Notebook: a two-helix minibinder against a Lupinus phytocyanin domain-containing protein

The site in this notebook posed a mixed chemical problem. One part was a greasy helical surface, rich in methionine, leucine and valine, which offered little besides hydrophobic packing. The other was a set of strands and loops where hydrophobic side chains sat beside exposed backbone, which can hydrogen-bond. A binder had to satisfy both along one face. The target was the phytocyanin domain-containing protein from Lupinus, and the sequence used may be one domain of it.

Target sequence: MVASMLFSMLVFYLKMVHAETYTVGDERGWTYNLAGWTEGKHFKIGDRVVFKYDPRKYDVVVIIGNKKAYDECITPAETVVYNTGNDEFLLSGGVNYFISNIPGQCEAGLKLAIETE

The binder was a 77-residue minibinder, two helices joined by a glycine-rich linker.

Starting design: NQPEIEEEVKYSQIIELLMFLKMILFMIILLILENGGGSGGAKRAIRKILRIISIIDIIIEYLEEEIKEMRRRRRNQ

Predicted complex (target, then binder):
Amino acid sequence: MVASMLFSMLVFYLKMVHAETYTVGDERGWTYNLAGWTEGKHFKIGDRVVFKYDPRKYDVVVIIGNKKAYDECITPAETVVYNTGNDEFLLSGGVNYFISNIPGQCEAGLKLAIETE
Amino acid sequence: NQPEIEEEVKYSQIIELLMFLKMILFMIILLILENGGGSGGAKRAIRKILRIISIIDIIIEYLEEEIKEMRRRRRNQ
């Protein structure tokens, strides 16, 4: 009984420490209307997400824990704007909000919320 | 922004490791108790393990407060 419990705890621990990397939108990349992409996925602290897109057309800003800014499509002051076309982000605890900082895009639906367990 | 998140992830991973270690230590206490834990040597061993668990709890609490502070700062930006 104790040996089987220790084995189960070890397997659980090893699964917990394995970080996963997700490509946002899969083959679609960073684009409009991605809310459904998160369904069925289990994101945890330390996982990574990769935003792939044409940097001449789009950018990405991460806003962690600020639902108001996400809902209103407001980029807080001094927020870093990413525009490499292949941006990778570590997921923190809580809800990780991603928006476009290009005028009109976030309002048109270029935004995504990713909640970690 | 990302450097602060890396620190949060590191602290979170340390907490997970410490919680796992603590569970192992509790299992060791149970083994000692099942194998005739009434001896003086067994009682001394259990007290040492409980002290280690107490230290682990202090460290976890510190790390949890640091994470909470990091998240609070982000919400206020």

In the starting model, helix 1 of the binder did most of the work. Its early turns lay near the target's Ile45, Gly46 and the stretch from Leu90 to Gly93, where the side chains of binder Gln2 and Glu8 hydrogen-bonded to the backbone of Leu90 and Gly93. Its later turns ran along the target's helical residues, from Val17 back to Val2. Helix 2 added Arg71 near Gly93 and Arg75 near Gly65.

Structures and outcomes alike were computed: each effect came from scoring a modelled interface, and no experiment has confirmed any of them. "The template" means the best design so far, and each mutant was compared with it.

1. The first mutant carried glutamine in place of Ser12, on helix 1 of the binder. The edit was predicted to improve binding, and it became the template. Ser12 had packed on the target's Ile45, and Gln12 did the same. Glutamine is longer and may have covered more of that isoleucine. Nearby, binder Glu16 gained a contact with the target's Val17, while binder Val9 lost its contact with Ile45.

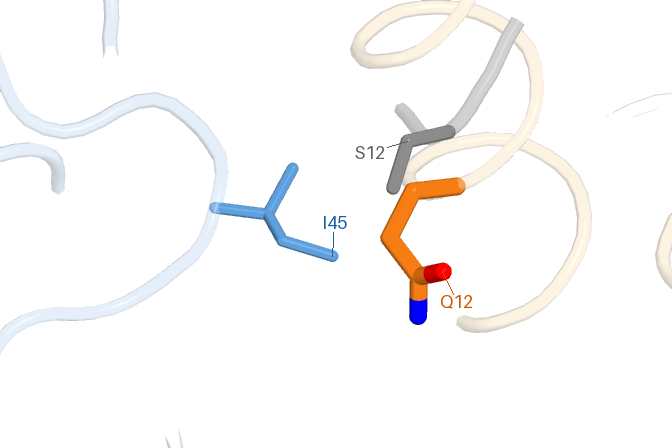
Glutamine (orange) in place of Ser12 (gray) on the binder, with the target's Ile45 in blue. In every panel, a dashed line is a polar contact in that particular model; only those that persist from model to model count as bonds in the text.

2. This mutant paired histidine in place of Gln12 with phenylalanine in place of Met27, farther along helix 1. When the two were introduced into the template, binding to the target was predicted to improve, and both were carried forward. His12 kept the contact with the target's Ile45. Met27 had packed on Met5, Leu6 and Met9 of the target; Phe27 held all three and added Val2. The broad aromatic ring probably suited this greasy surface, though the edits were not tested apart.

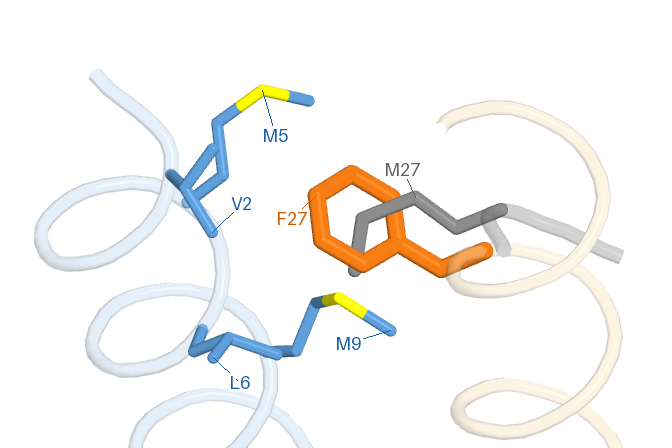
Phenylalanine in place of Met27 on the binder, with the target's Val2, Met5, Leu6 and Met9.

3. Two edits on helix 1 came next: aspartate in place of Glu8 and valine in place of His12. My read on the pair: probably a large loss in predicted affinity, so the template stood. Glu8 had packed on the target's Ser92 and hydrogen-bonded through its side chain to the backbone of Gly93. Asp8 held neither contact steadily, perhaps because its side chain is shorter. Val12 still packed on Ile45, and binder Val9 regained its contact there.

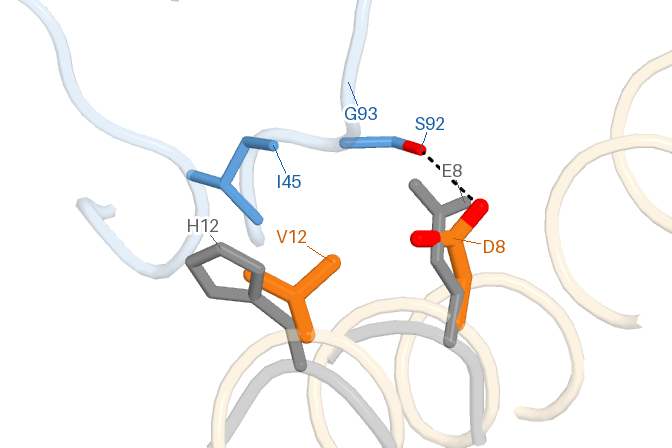
Aspartate in place of Glu8 and valine in place of His12 on the binder, with the target's Ile45, Ser92 and Gly93.

4. Here methionine in place of Gln2 was joined by lysine in place of Val9. Together they were predicted to impair binding severely, and the template was kept. Gln2 had packed on the target's Phe89 and hydrogen-bonded to the backbone of Leu90, a bond methionine's side chain could not replace. Val9 had packed on Gly46 and Leu90, where lysine would bring a charge to a mostly nonpolar contact. The model gave no reliable placement for this mutant, so the blame cannot be divided.

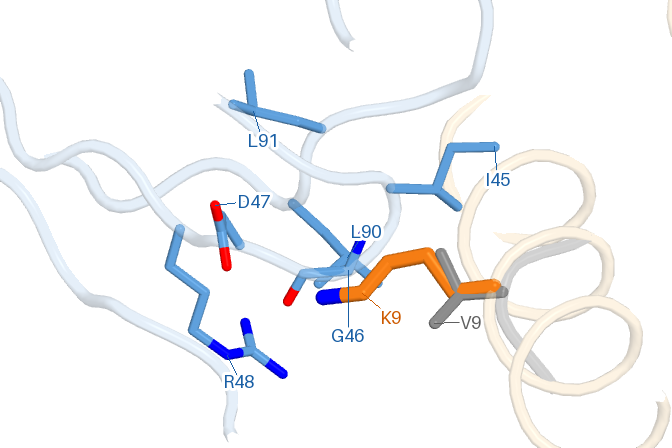
Lysine in place of Val9 on the binder, laid onto the earlier design's pose, with the target's Ile45, Gly46, Asp47, Arg48, Leu90 and Leu91.

5. This mutant had isoleucine in place of Glu8 and alanine in place of Ile24. When both were introduced into the template, binding to the target was predicted to decline sharply, and neither was kept. Isoleucine cannot make the side-chain hydrogen bond that Glu8 had made to the backbone of Gly93. Alanine is much smaller than Ile24, which had packed on the target's Met9. Either change could have contributed; the new pose was too uncertain to read.

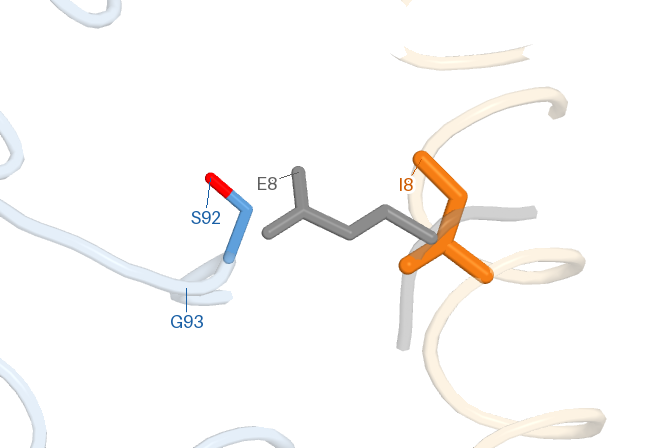
Isoleucine in place of Glu8 on the binder, with the target's Ser92 and Gly93.

6. A single edit followed: lysine in place of Glu8. My read on this one: probably a large loss in predicted affinity, and the template stayed. With nothing else changed, the predicted loss belonged to this position alone. Glu8 had met the target at Ser92 and at the backbone of Gly93. Lysine reversed the charge there, which probably cost the hydrogen bond, although no dependable pose emerged to show it.

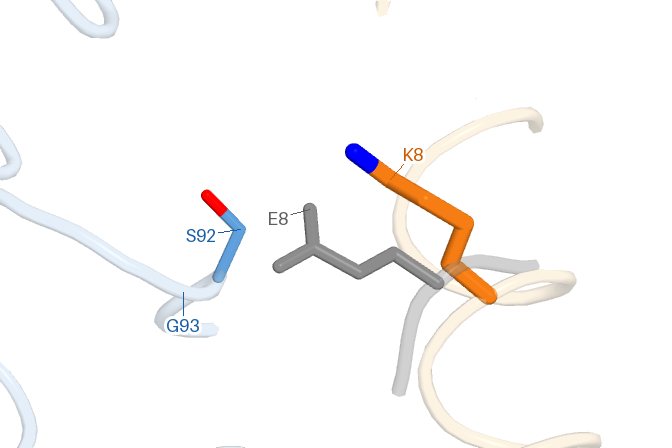
Lysine in place of Glu8 on the binder, with the target's Ser92 and Gly93.

7. At the start of helix 1, tryptophan in place of Gln2 was combined with serine in place of Ile5. The pair was predicted to impair binding severely and was dropped. Gln2 had bonded to the backbone of Leu90 and packed on Phe89, while Ile5 had packed on Leu90 and Ser92. Tryptophan is far bulkier than glutamine, and serine is smaller and more polar than isoleucine, so both edits plausibly hurt. The model could not place the mutant with confidence.

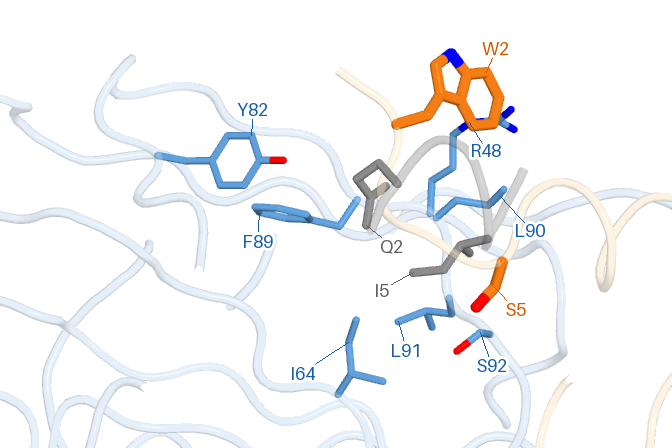
Tryptophan in place of Gln2 and serine in place of Ile5 on the binder, with the target's Arg48, Ile64, Tyr82, Phe89, Leu90, Leu91 and Ser92.

8. Aspartate in place of Glu8 returned, now with glutamine in place of Arg71 on helix 2. When the pair was introduced into the template, binding to the target was predicted to decline sharply, and the template was unchanged. Both original residues had met the target at Gly93: Glu8 by its hydrogen bond and Arg71 by packing. The shorter acid probably reached that loop less well, but Arg71 changed too, and no trustworthy pose was available to separate them.

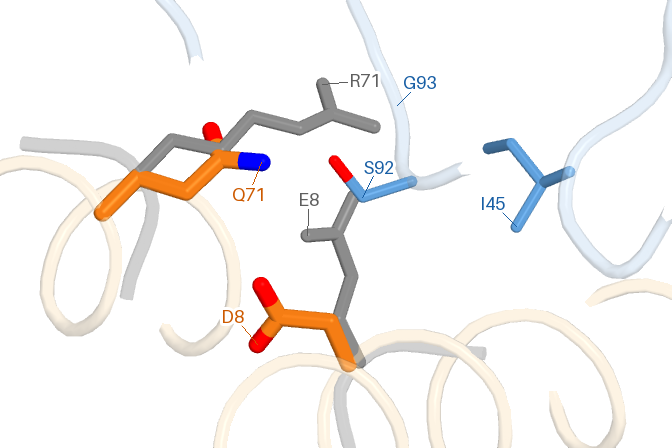
Aspartate in place of Glu8 and glutamine in place of Arg71 on the binder, with the target's Ile45, Ser92 and Gly93.

9. This mutant joined aspartate in place of Glu8 to tyrosine in place of Phe27. My read on the combination: probably a large loss in predicted affinity, so neither edit was adopted. Asp8 again had no steady contact with the target. Tyr27 kept Met5 and Leu6 but lost Val2 and Met9, perhaps because its hydroxyl was less at home on a greasy surface. Contacts from binder residues Glu16, Ile24 and Arg71 disappeared as well, while Val9 and Leu17 gained some.

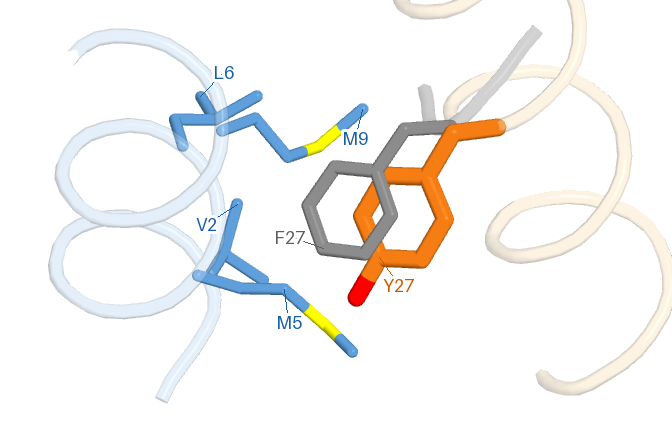
Tyrosine in place of Phe27 on the binder, with the target's Val2, Met5, Leu6 and Met9.

10. Two neighbors in the middle of helix 1 changed together: leucine in place of Glu16 and phenylalanine in place of Leu17. The pair was predicted to improve binding and became part of the template. Glu16 had packed on the target's Val17; Leu16 packed on both Met16 and Val17. Leu17 had only grazed the target's Tyr13, whereas Phe17 packed against it. Trading a charge for a greasy side chain, and adding an aromatic ring, probably matched these neighbors better. Binder Gln13 also picked up Val17.

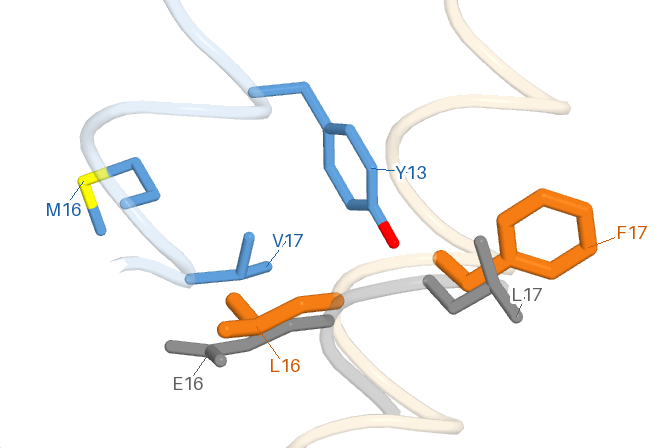
Leucine in place of Glu16 and phenylalanine in place of Leu17 on the binder, with the target's Tyr13, Met16 and Val17.

11. Isoleucine in place of Phe27 was tried with histidine in place of Arg74 on helix 2. When both were introduced into the template, binding to the target was predicted to hold steady, so the template was left alone. Ile27 kept only Met9 of the four target residues Phe27 had touched, and His74 packed on Ile64 as Arg74 had. The lost contacts would suggest a penalty, and the model does not explain why none appeared.

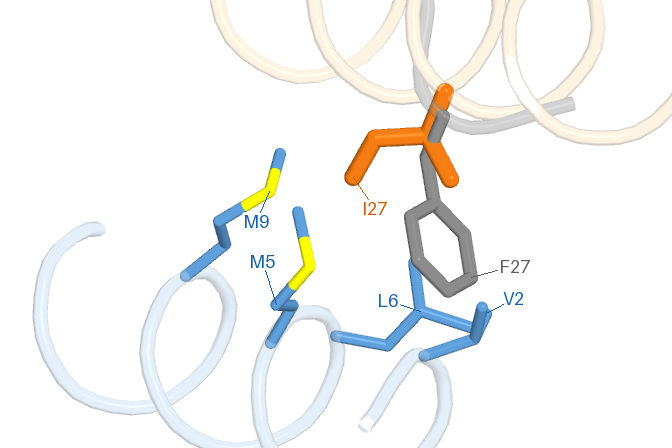
Isoleucine in place of Phe27 on the binder, with the target's Val2, Met5, Leu6 and Met9.

12. This mutant carried isoleucine in place of Glu6 and leucine in place of Met23, both on helix 1. My read on them: probably no real difference in predicted affinity, and the template stayed as it was. Ile6 packed on the target's Leu90 just as Glu6 had, so the charge there seemed to matter little in this pairing. Leu23 made only a marginal contact with Met9, where Met23 had packed more fully.

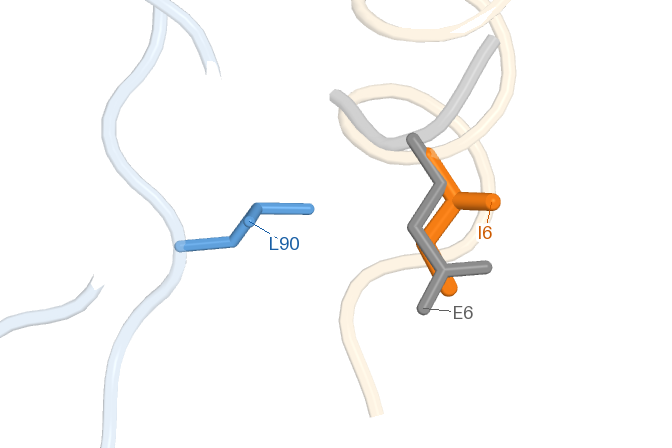
Isoleucine in place of Glu6 on the binder, with the target's Leu90.

13. Serine in place of Val9 was combined with glutamine in place of Arg75 on helix 2. Together they were predicted to impair binding, and the template was retained. Val9 had packed on the target's Gly46 and Leu90; Ser9 lost Leu90 and made only slight contact with Ile45 and Gly46. Its small, polar side chain probably filled this spot poorly. Gln75 still packed on Gly65, so its contacts gave no sign of harm, though its share remained untested.

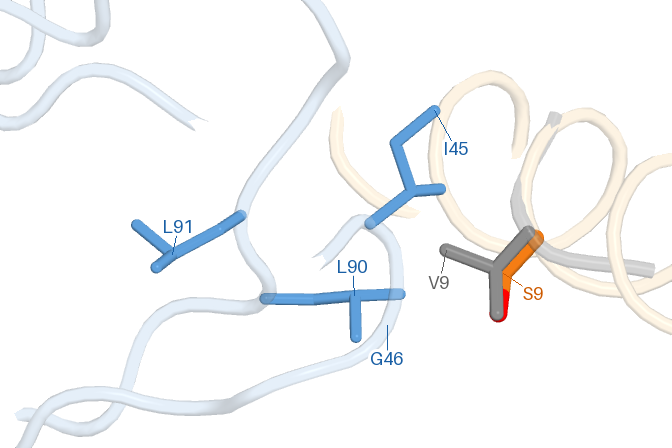
Serine in place of Val9 on the binder, with the target's Ile45, Gly46, Leu90 and Leu91.

14. Valine in place of Ile5 came with proline in place of Leu16. When the two were introduced into the template, binding to the target was predicted to decline, and the template was not changed. Val5 kept Ile5's contacts with Leu90 and Ser92. Pro16 packed on Tyr13 and Met16 but lost Val17, and binder residues Phe20 and Leu31 lost contacts with Tyr13 and Val2. Proline tends to disrupt helices, which may account for losses beyond its own position.

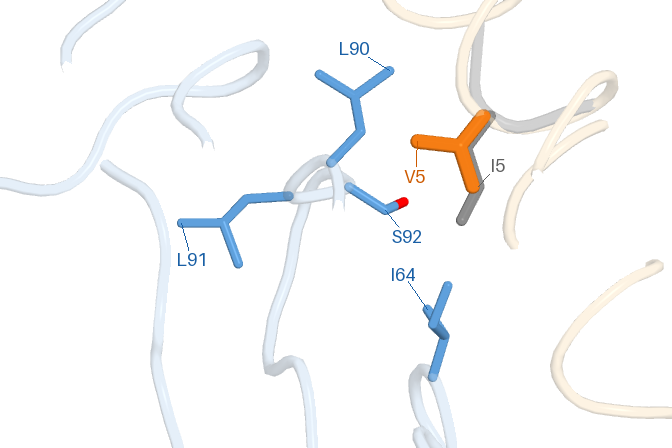
Valine in place of Ile5 on the binder, with the target's Ile64, Leu90, Leu91 and Ser92.

15. Methionine in place of Ile5 was paired with arginine in place of His12. My read on this pair: probably a large loss in predicted affinity, and neither was carried forward. Met5 kept Ser92 but lost Leu90, which binder Gln2 now packed on. Arg12 still packed on Ile45, though a full positive charge may have been poorly suited to that greasy neighbor. These modest shifts do not fully explain so large a predicted drop.

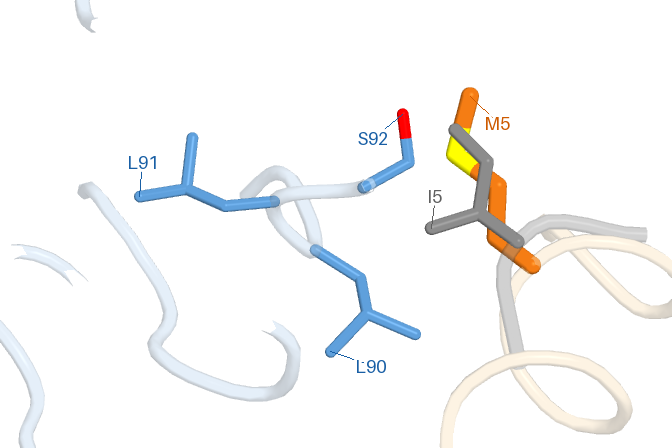
Methionine in place of Ile5 on the binder, with the target's Leu90, Leu91 and Ser92.

16. Valine in place of Ile5 appeared again, this time with leucine in place of Arg74. The pair was predicted to improve binding and entered the template. Val5 held the same target residues as Ile5, Leu90 and Ser92, and Leu74 packed on Ile64 as Arg74 had. Swapping a charged side chain for a greasy one beside an isoleucine is a plausible source of the predicted gain, but the contacts barely moved and the edits were not separated.

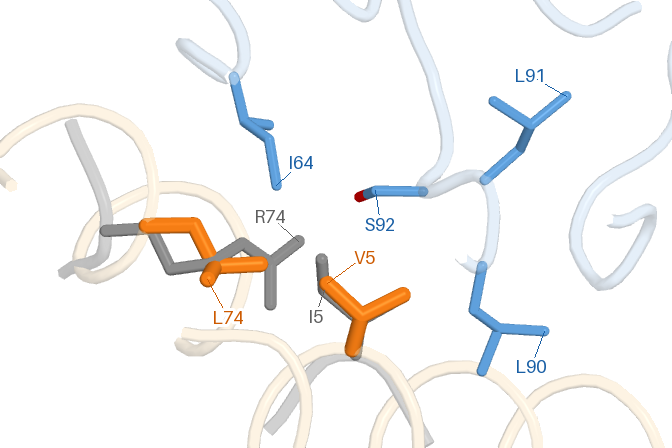
Valine in place of Ile5 and leucine in place of Arg74 on the binder, with the target's Ile64, Leu90, Leu91 and Ser92.

17. This mutant put phenylalanine in place of His12 and proline in place of Leu16. When both were introduced into the template, binding to the target was predicted to decline, and the template stood. Phe12 still packed on Ile45. Pro16 touched Tyr13 but lost Met16 and Val17, and binder Gln13 lost Val17 too. A proline kink in the helix would fit these losses, though Phe12 could have played a part.

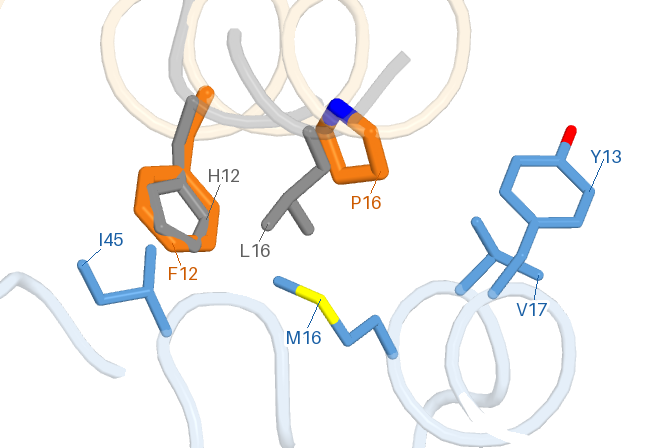
Proline in place of Leu16 and phenylalanine in place of His12 on the binder, with the target's Ile45, Tyr13, Met16 and Val17.

18. Lysine in place of Ile14 was joined by phenylalanine in place of Leu30, both on helix 1. My read on the two: probably no real difference in predicted affinity, so the template remained. Neither original residue had a steady contact with the target, and neither replacement gained one. That is consistent with a flat result.

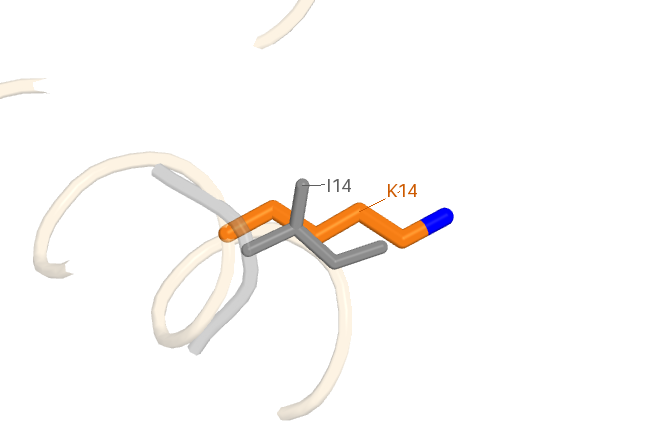
Lysine in place of Ile14 on the binder, with no target residue close enough to be drawn.

The best design overall was therefore the template set by mutant 16, predicted to bind far better than the starting design.

Final design: NQPEVEEEVKYHQIILFLMFLKMILFFIILLILENGGGSGGAKRAIRKILRIISIIDIIIEYLEEEIKEMRRRLRNQ

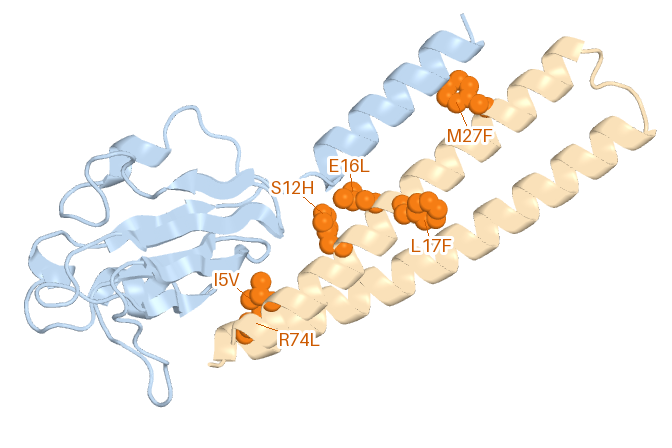
The whole final complex, with the target in pale blue, the binder in pale orange, and the side chains that differ from the start as orange spheres.

What the predictions favor for this target is a helix with two kinds of contact along one face. Near the target's Ser92 and Gly93, they favor glutamate at binder position 8. Lysine alone was predicted to be very costly there, and aspartate or isoleucine fared just as badly in company with other edits. Gln2, bonded to the backbone of Leu90, also looked worth keeping, although methionine and tryptophan were tried only in pairs.

Between these polar anchors, position 9 seemed to want a compact hydrophobic side chain such as valine; lysine and serine both appeared in losing pairs. Position 5 accepted isoleucine or valine, while serine and methionine came with large predicted losses. Position 12 packed on Ile45 whatever it carried, so contact alone could not rank its side chains; histidine was the one retained.

Along the target's helical surface, the predictions favor greasy residues: leucine at 16 and phenylalanine at 17, against Tyr13, Met16 and Val17. Proline at 16 is best avoided, since both pairs containing it were predicted to decline. Phenylalanine at 27 covered the target's methionines well, but isoleucine in a pair carried no predicted cost, so an aromatic ring there is a preference rather than a requirement. On helix 2, leucine at 74 beside Ile64 came with a predicted gain, shared with the edit at position 5.